Designing a minibinder against gluconokinase

The target is gluconokinase, shown here in the stretch used for design: MIYIIIGPSGCGKTSIGVELSNRLDCGFNDADEFHSIENITKMKNGIPLNDDDRKPWLQSINKRILDIIDYQKNNSNSNSNGNEELFLKSKKDHVFTCSALKQIYRDMLTQGINGLDTLTIVYLKGSQELIQKRLESRTNHFFNPSLLTSQFDILEEPNQSLTTNYRIQIIDISDTIDNIVNKIISFQ
The starting binder: MSELEEIIEKVDNILNAKAKRFGLDDLSFEKLDDGILVRYKDEVEYRPISNKDEAYLFIDTYFDF

Nothing here was measured in the laboratory: the structures, and every statement about better or worse binding, are computational predictions.

The first candidate changed one residue in the binder's first helix. Following Lys10Arg, this binder was predicted to bind the target more strongly than the starting design. Lys10 had made a single hydrogen bond to target Asn22. Arg10 kept that bond, packed against target Val18 and Asn22, and added a salt bridge with target Glu19. The likely reason is that arginine keeps the positive charge while offering a larger side chain to an acidic neighbor. Arg10 was carried forward in the new current lead.

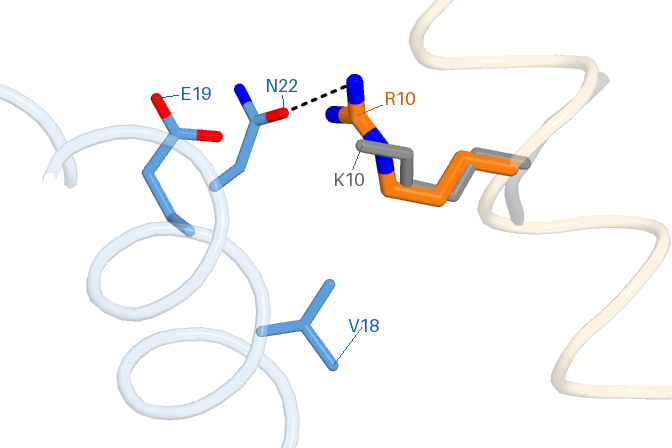
Close-up of the binder mutation Lys10Arg, with the old side chain in gray, the new one in orange and target residues Val18, Glu19 and Asn22 in blue. The close-ups each come from a single predicted structure, whose polar contacts are dashed; the description keeps to bonds found in a majority of the models.

The next candidate combined Phe22Trp in helix 1, Arg47Met in strand 3 and Asp64Ser in the C-terminal loop. Its predicted binding trailed that of the current lead, which was kept. Trp22 still lay against target Asp32, Ile40 and Met43 but lost Phe143, and Met47 gained packing on target Arg138. The larger change was at position 64. Asp64 had hydrogen-bonded along the target loop from Gly10 to Thr14 and formed a salt bridge with target Lys13; Ser64 left that loop, apart from a backbone bond to Ser9, and moved to Phe142 and Phe143. Losing a negative charge beside a lysine may have hurt, but the three mutations were not separated.

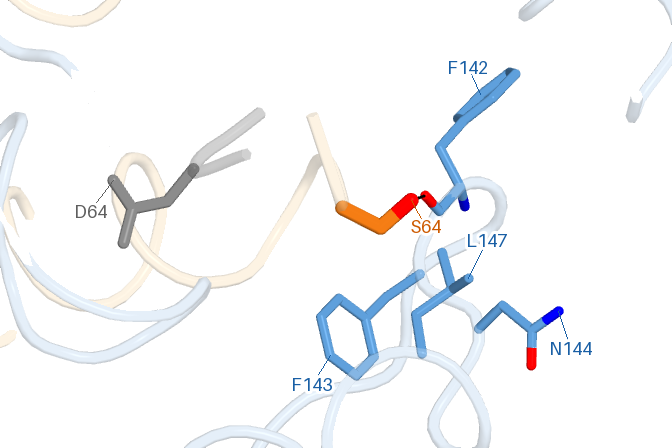
Close-up of the binder mutation Asp64Ser, with the old binder laid onto the new pose and target residues Phe142, Phe143, Asn144 and Leu147 drawn.

Arg21Ile, also in helix 1, was tried alone. The computed verdict was an equivalent binder, so the current lead stayed in place. Arg21 had packed on target Asp32 and Glu33 and formed a salt bridge with Asp32. Ile21 kept the packing but, being uncharged, gave up the salt bridge. That bridge therefore seems to have added little to the prediction.

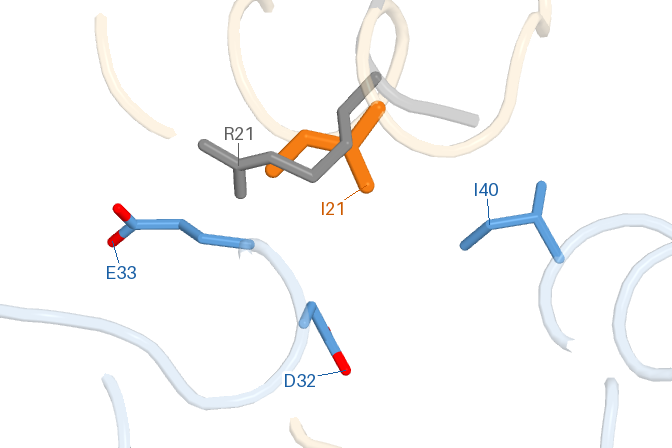
Close-up of the binder mutation Arg21Ile, with target residues Asp32, Glu33 and Ile40 drawn.

Following Asp53Glu and Tyr62Phe in helix 2 and Phe63Tyr in the loop after it, this binder was predicted to bind the target far more weakly than the current lead, which was retained. Asp53 had packed on target Thr176 and hydrogen-bonded to the backbone of Ile177; Glu53 held no lasting contact. Phe62 kept target Phe142 but lost Arg138, while Tyr63 gained a hydrogen bond to target Asp30. The extra length of glutamate may not suit the place where Asp53 fits, although the other two mutations could share the blame.

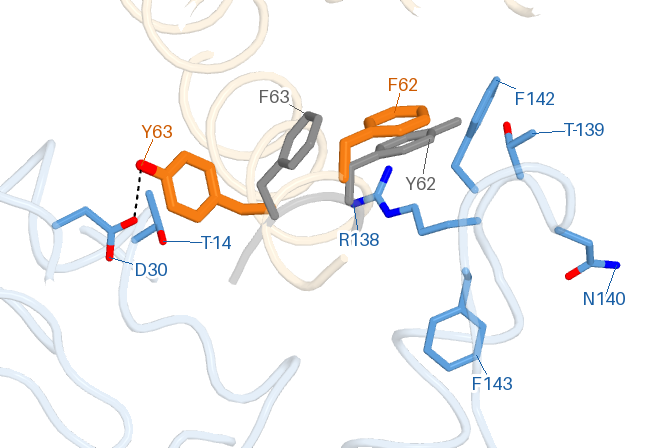
Close-up of the binder mutations Tyr62Phe and Phe63Tyr, with target residues Thr14, Asp30, Arg138, Thr139, Asn140, Phe142 and Phe143 drawn.

The next candidate carried Lys18Asn and Arg21Lys in helix 1 with Arg47Tyr in strand 3. Its predicted binding fell far short of the current lead's, and the lead was unchanged. Lys18 had bridged target Asp30 and Asp32, and Asn18 held neither. Lys21 only grazed Asp32. Tyr47, by contrast, packed on target Arg138 and hydrogen-bonded to its backbone. The loss of positive charge facing two aspartates is a plausible cause, and Lys18 is the stronger suspect because Arg21 had already been replaced alone without penalty.

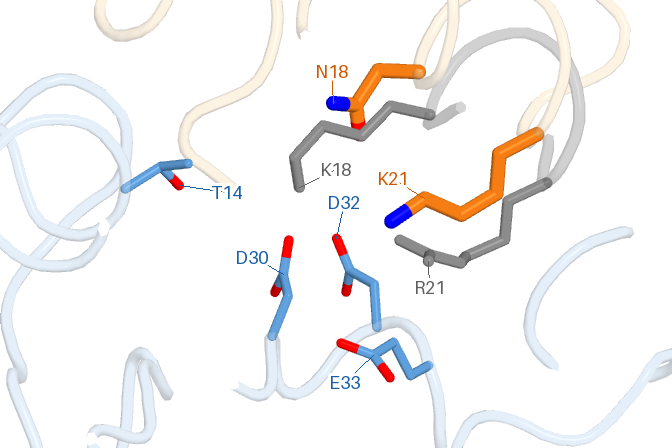
Close-up of the binder mutations Lys18Asn and Arg21Lys, with target residues Thr14, Asp30, Asp32 and Glu33 drawn.

Arg10Thr in helix 1, Glu45Gln in strand 3 and Asp53Tyr in helix 2 came together in the next candidate. The computed verdict was a severely impaired binder, and the current lead stood. In the lead, Arg10 engaged target Val18, Glu19 and Asn22, Glu45 hydrogen-bonded to Thr139, and Asp53 held Thr176 and Ile177. The modelling could not place the altered binder reliably, so no new contacts can be read and the fault cannot be assigned to one residue.

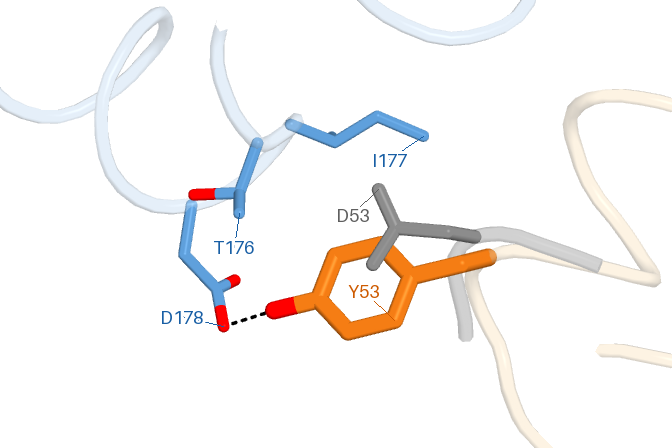
Close-up of the binder mutation Asp53Tyr, with target residues Thr176, Ile177 and Asp178 drawn.

Following Ile7Val in helix 1, Tyr40Glu in strand 2 and Thr61Val in helix 2, this binder was predicted to bind the target more strongly than the current lead, and all three mutations were carried forward. The contacts do not readily explain it. Position 7 had no steady contact before or after. Tyr40 had packed on target Phe142, whereas Glu40 just touched His141. Val61 kept its packing on target Arg138 but lost a backbone hydrogen bond there. Elsewhere, Tyr56 gained a backbone bond to target Ser15, while Phe22, Leu24 and Leu27 each lost a phenylalanine contact.

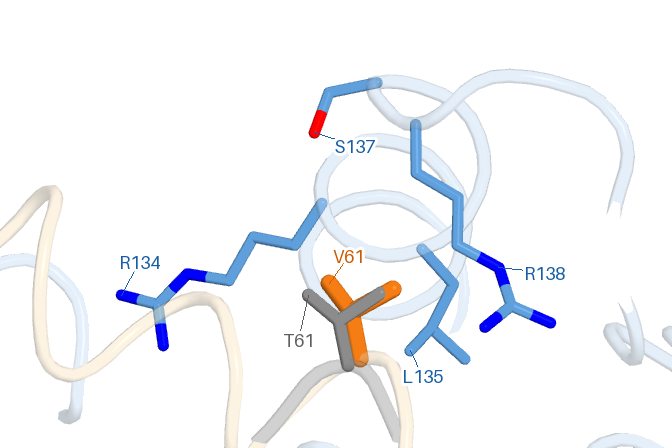
Close-up of the binder mutation Thr61Val, with target residues Arg134, Leu135, Ser137 and Arg138 drawn.

The next candidate joined Glu40Tyr in strand 2 to Asp53Ser and Val61Ile in helix 2. Its predicted binding trailed that of the current lead, which remained. Tyr40 recovered packing on target Phe142, and Ile61 reached both Arg134 and Arg138. Ser53, however, merely brushed target Thr176 and Ile177, where Asp53 had packed and hydrogen-bonded. Serine's smaller, uncharged side chain may be the weak point, since the other two positions gained contacts, but this was not isolated.

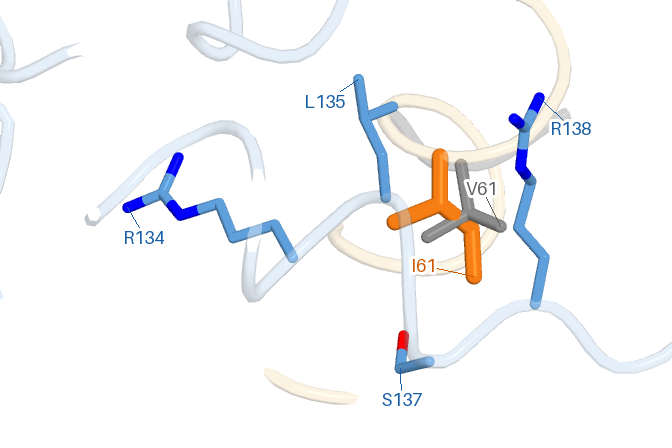
Close-up of the binder mutation Val61Ile, with target residues Arg134, Leu135, Ser137 and Arg138 drawn.

Ile14Thr in helix 1, Glu45Ile in strand 3 and Phe65Leu at the C-terminus were then combined. The computed verdict was a far poorer binder, and the current lead was kept. Ile14 had packed on target Val18, but Thr14 found only a faint contact with Phe28. Position 45 had no steady contact in either version. Leu65 lost Phe65's packing on target Met43 and its backbone bond to Lys13. Lys52 also lost packing on Glu19 and Asp178. Less greasy surface at position 14 could contribute, but the cause is unresolved.

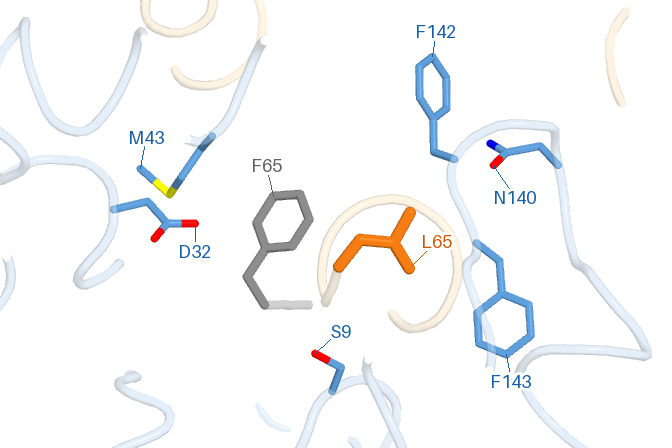
Close-up of the binder mutation Phe65Leu, with target residues Ser9, Asp32, Met43, Asn140, Phe142 and Phe143 drawn.

Following Arg21Met in helix 1, Glu43Arg in strand 3 and Asp64Ser in the C-terminal loop, this binder was predicted to bind the target more weakly than the current lead, which was not replaced. Met21 kept the packing on target Asp32 and Glu33 without the salt bridge, and Arg43 newly packed on Asn140. Ser64 retained a backbone bond to target Ser9 but lost the network from Gly10 to Thr14, including the salt bridge with Lys13. Loss of the aspartate's charge is the likeliest reason, though still a shared one.

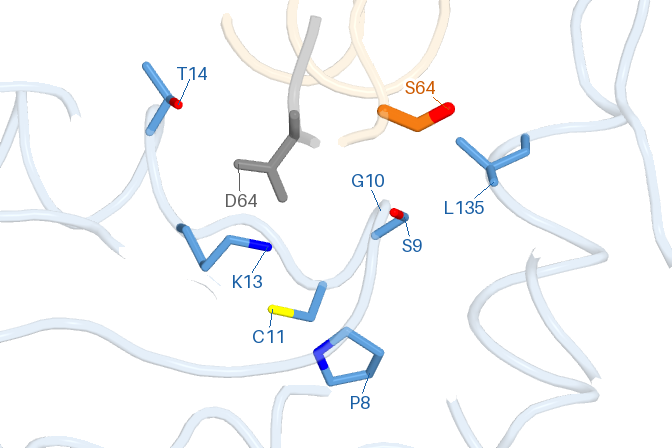
Close-up of the binder mutation Asp64Ser, with target residues Pro8, Ser9, Gly10, Cys11, Lys13, Thr14 and Leu135 drawn.

Phe65Leu was next tried alone at the C-terminus. Its predicted binding resembled that of the current lead, which stayed as it was. Phe65 had packed on target Met43 and made a backbone hydrogen bond to Lys13; Leu65 packed on Phe143 instead. Both side chains are hydrophobic, which may be why one could stand in for the other.

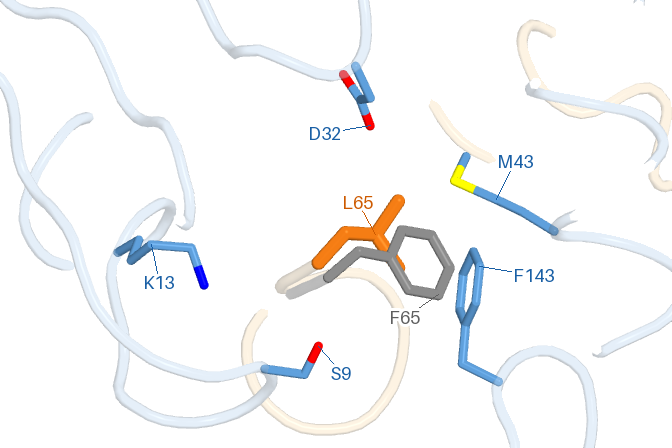
Close-up of the binder mutation Phe65Leu, with target residues Ser9, Lys13, Asp32, Met43 and Phe143 drawn.

The next candidate held Phe22Ser in helix 1 with Leu57Ser and Asp60Glu in helix 2. The computed verdict was a badly impaired binder, and the current lead was retained. Phe22 had packed on target Asp32, Ile40 and Met43, while Ser22 kept only a backbone bond to Lys44. Ser57 moved from target Arg134 to Arg138, and Glu60 preserved the hydrogen bond to Ser15. Replacing a large aromatic side chain with a small polar one probably cost the most contact, but the trio was never split.

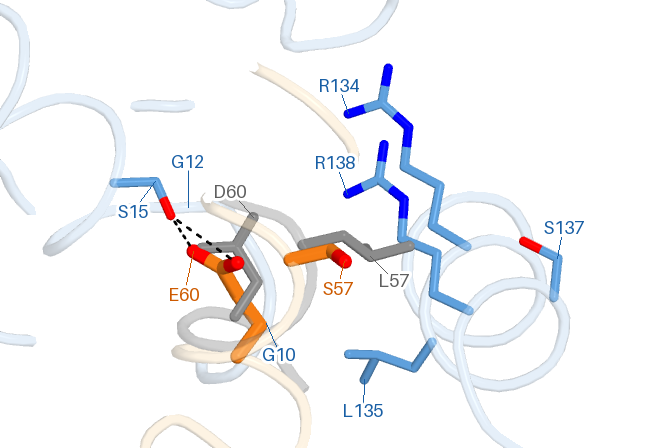
Close-up of the binder mutations Leu57Ser and Asp60Glu, with target residues Gly10, Gly12, Ser15, Arg134, Leu135, Ser137 and Arg138 drawn.

Following Arg47Lys in strand 3, a single mutation, this binder was predicted to bind the target about as strongly as the current lead, which was left unchanged. Arg47 had packed on target Arg138, and Lys47 only skimmed Arg138 and Thr139. Both carry a positive charge beside a target arginine, so neither looks especially well matched to that spot.

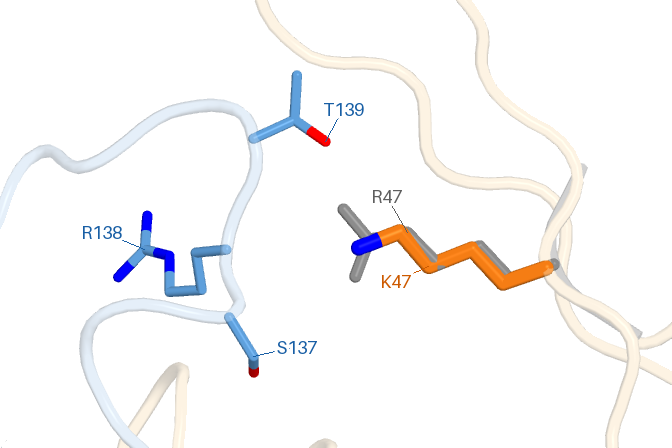
Close-up of the binder mutation Arg47Lys, with target residues Ser137, Arg138 and Thr139 drawn.

Arg10Gln in helix 1, Arg47Phe in strand 3 and Tyr62Val in helix 2 made up the next candidate. Its predicted binding trailed that of the current lead by a wide margin, and the lead held. Gln10 kept the hydrogen bond to target Asn22 but lost the salt bridge with Glu19 and the packing on Val18. Phe47 touched Arg138 only lightly, and Val62 exchanged Arg138 for Phe142. The missing charge at position 10 may matter, as may the smaller side chain at 62.

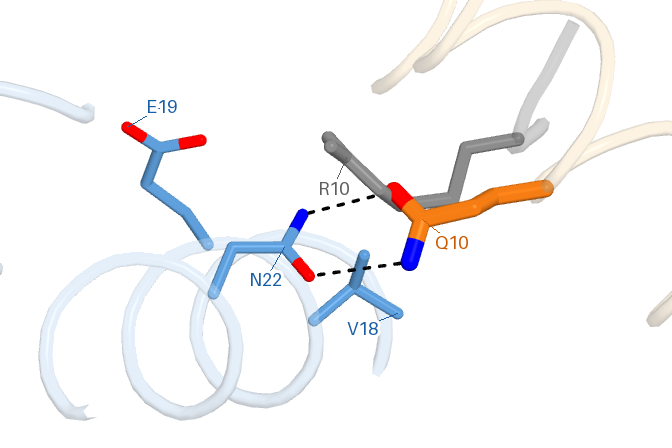
Close-up of the binder mutation Arg10Gln, with target residues Val18, Glu19 and Asn22 drawn.

The next candidate brought together Ile14Thr in helix 1, Leu57His in helix 2 and Phe65Leu at the C-terminus. The computed verdict was an equivalent binder, so the current lead stayed. Thr14 and Leu65 had only light contacts, with target Val18 and Met43 among them. His57 kept Leu57's packing on target Arg134 and added a hydrogen bond to Ser137, which may have offset the losses.

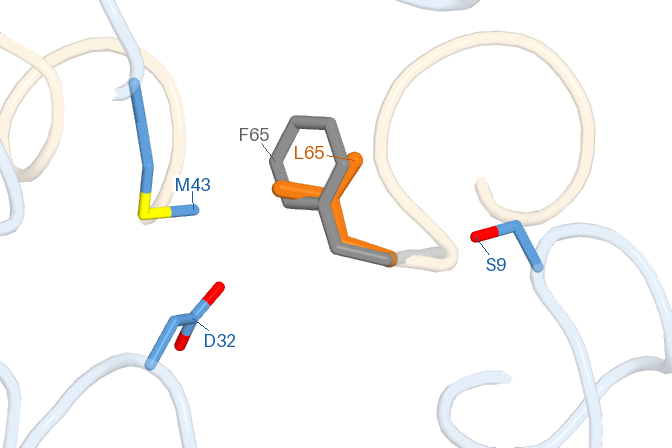
Close-up of the binder mutation Phe65Leu, with target residues Ser9, Asp32 and Met43 drawn.

Following Arg21Lys in helix 1, Glu43Gln in strand 3 and Asp64Ser in the C-terminal loop, this binder was predicted to bind the target more weakly than the current lead, which remained in place. Lys21 packed on target Glu33 and Ile40 but lost the salt bridge with Asp32. Position 43 had no steady contact either way. Ser64 kept packing on Ser9 and a hydrogen bond to the backbone of Gly10, a remnant of Asp64's network. An uncharged residue facing target Lys13 is again the likeliest reason.

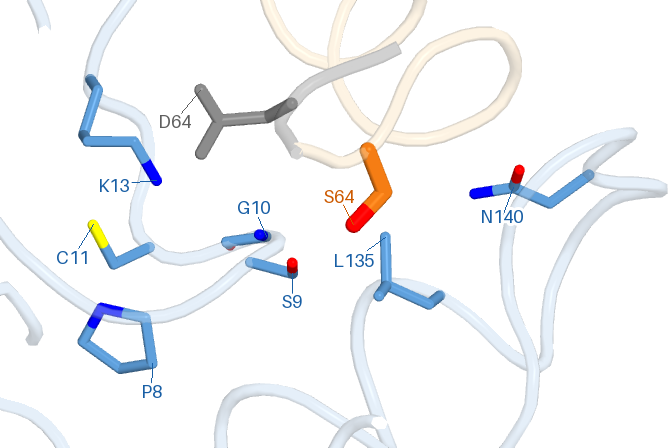
Close-up of the binder mutation Asp64Ser, with target residues Pro8, Ser9, Gly10, Cys11, Lys13, Leu135 and Asn140 drawn.

Lys52Phe, Leu57Ala and Tyr62Phe, all in helix 2, were then combined. Predicted binding fell far below that of the current lead, which was kept. Lys52 had formed salt bridges with target Glu19 and Asp178, but Phe52 barely met Ile177. Ala57 lost Arg134, and Phe62 shifted from Arg138 to Asn140. Swapping a positive charge for a neutral ring between two acids probably hurt, with the shortened side chain at 57 a possible second cause.

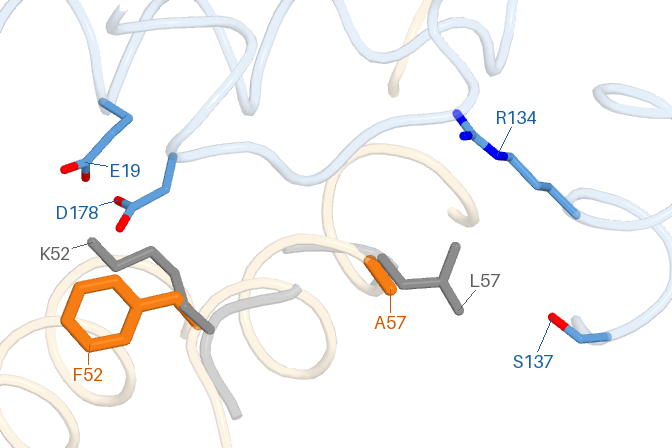
Close-up of the binder mutations Lys52Phe and Leu57Ala, with target residues Glu19, Arg134, Ser137 and Asp178 drawn.

The last candidate carried Val7Ile in helix 1, Glu40Tyr in strand 2 and Arg47Tyr in strand 3. The computed verdict was an improved binder, and it replaced the current lead. Position 7 again made no steady contact. Tyr40 packed on target His141 and Phe142, where Glu40 had scarcely touched His141. Tyr47 kept the packing on Arg138 and added a hydrogen bond to the backbone of Thr139. Nearby, Glu43 and Glu45 gained hydrogen bonds to His141 and Thr139, although Arg10 lost its contacts with Asn22. Two aromatic side chains in place of charged ones may explain the gain, but their shares are unknown.

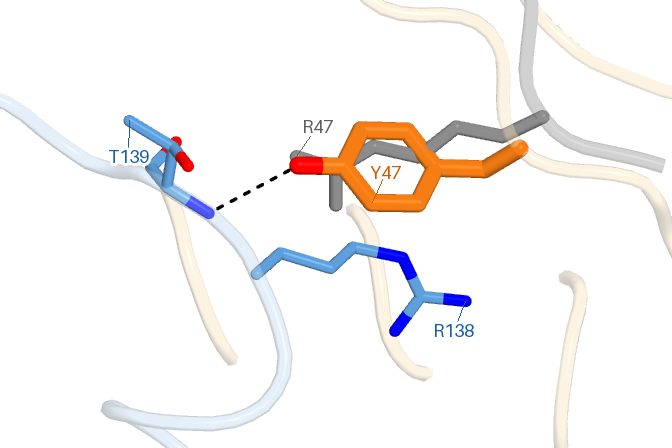
Close-up of the binder mutation Arg47Tyr, with target residues Arg138 and Thr139 drawn.

That candidate was the overall best, with predicted binding far stronger than the starting design's. Because positions 7 and 40 had returned to their original residues, it differs from the start only by Lys10Arg, Arg47Tyr and Thr61Val.

The final binder: MSELEEIIERVDNILNAKAKRFGLDDLSFEKLDDGILVRYKDEVEYYPISNKDEAYLFIDVYFDF

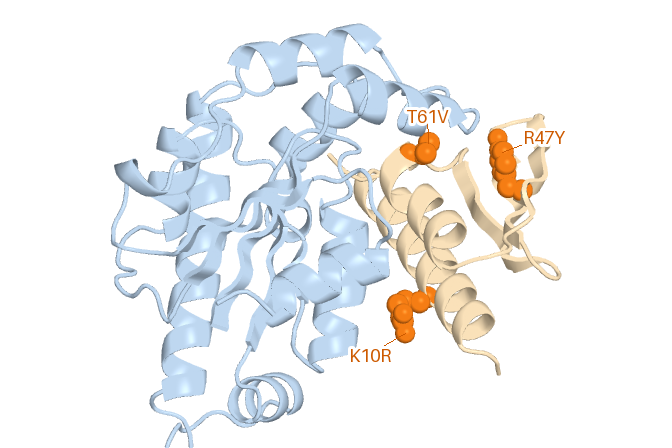
The whole final complex, with the target in pale blue, the binder in pale orange and the side chains that differ from the start as orange spheres.

Taken together, the predictions favor a binder that answers this target's charges. Positive side chains suit position 18, facing target Asp30 and Asp32, and position 52, between Glu19 and Asp178. Arginine at position 10 was the only single mutation predicted to help, though its contacts with Asn22 were absent from the final pose. Position 21 is more forgiving, since isoleucine alone did no harm. Asp64 looks central to holding the target loop from Gly10 to Thr14; serine there was predicted to be weaker in all three candidates that carried it, always with other mutations. Asp53 also seems worth keeping, as glutamate, tyrosine and serine each appeared only in weaker combinations.

Elsewhere the predictions favor hydrophobic or aromatic surface: phenylalanine at 22, tyrosine at 62, and a side chain at 57 large enough to reach Arg134, whether leucine or histidine. Position 65 accepts phenylalanine or leucine. Tyrosine at 47 belongs to the best design but also to a much weaker combination, so its value depends on company or remains unproven. Position 40 is equally unsettled, because both glutamate and tyrosine arrived in improved candidates. What to avoid, with the caution that most of these mutations were tested in groups, is removing charge at 18, 52 or 64, or shrinking the side chains at 22 and 57.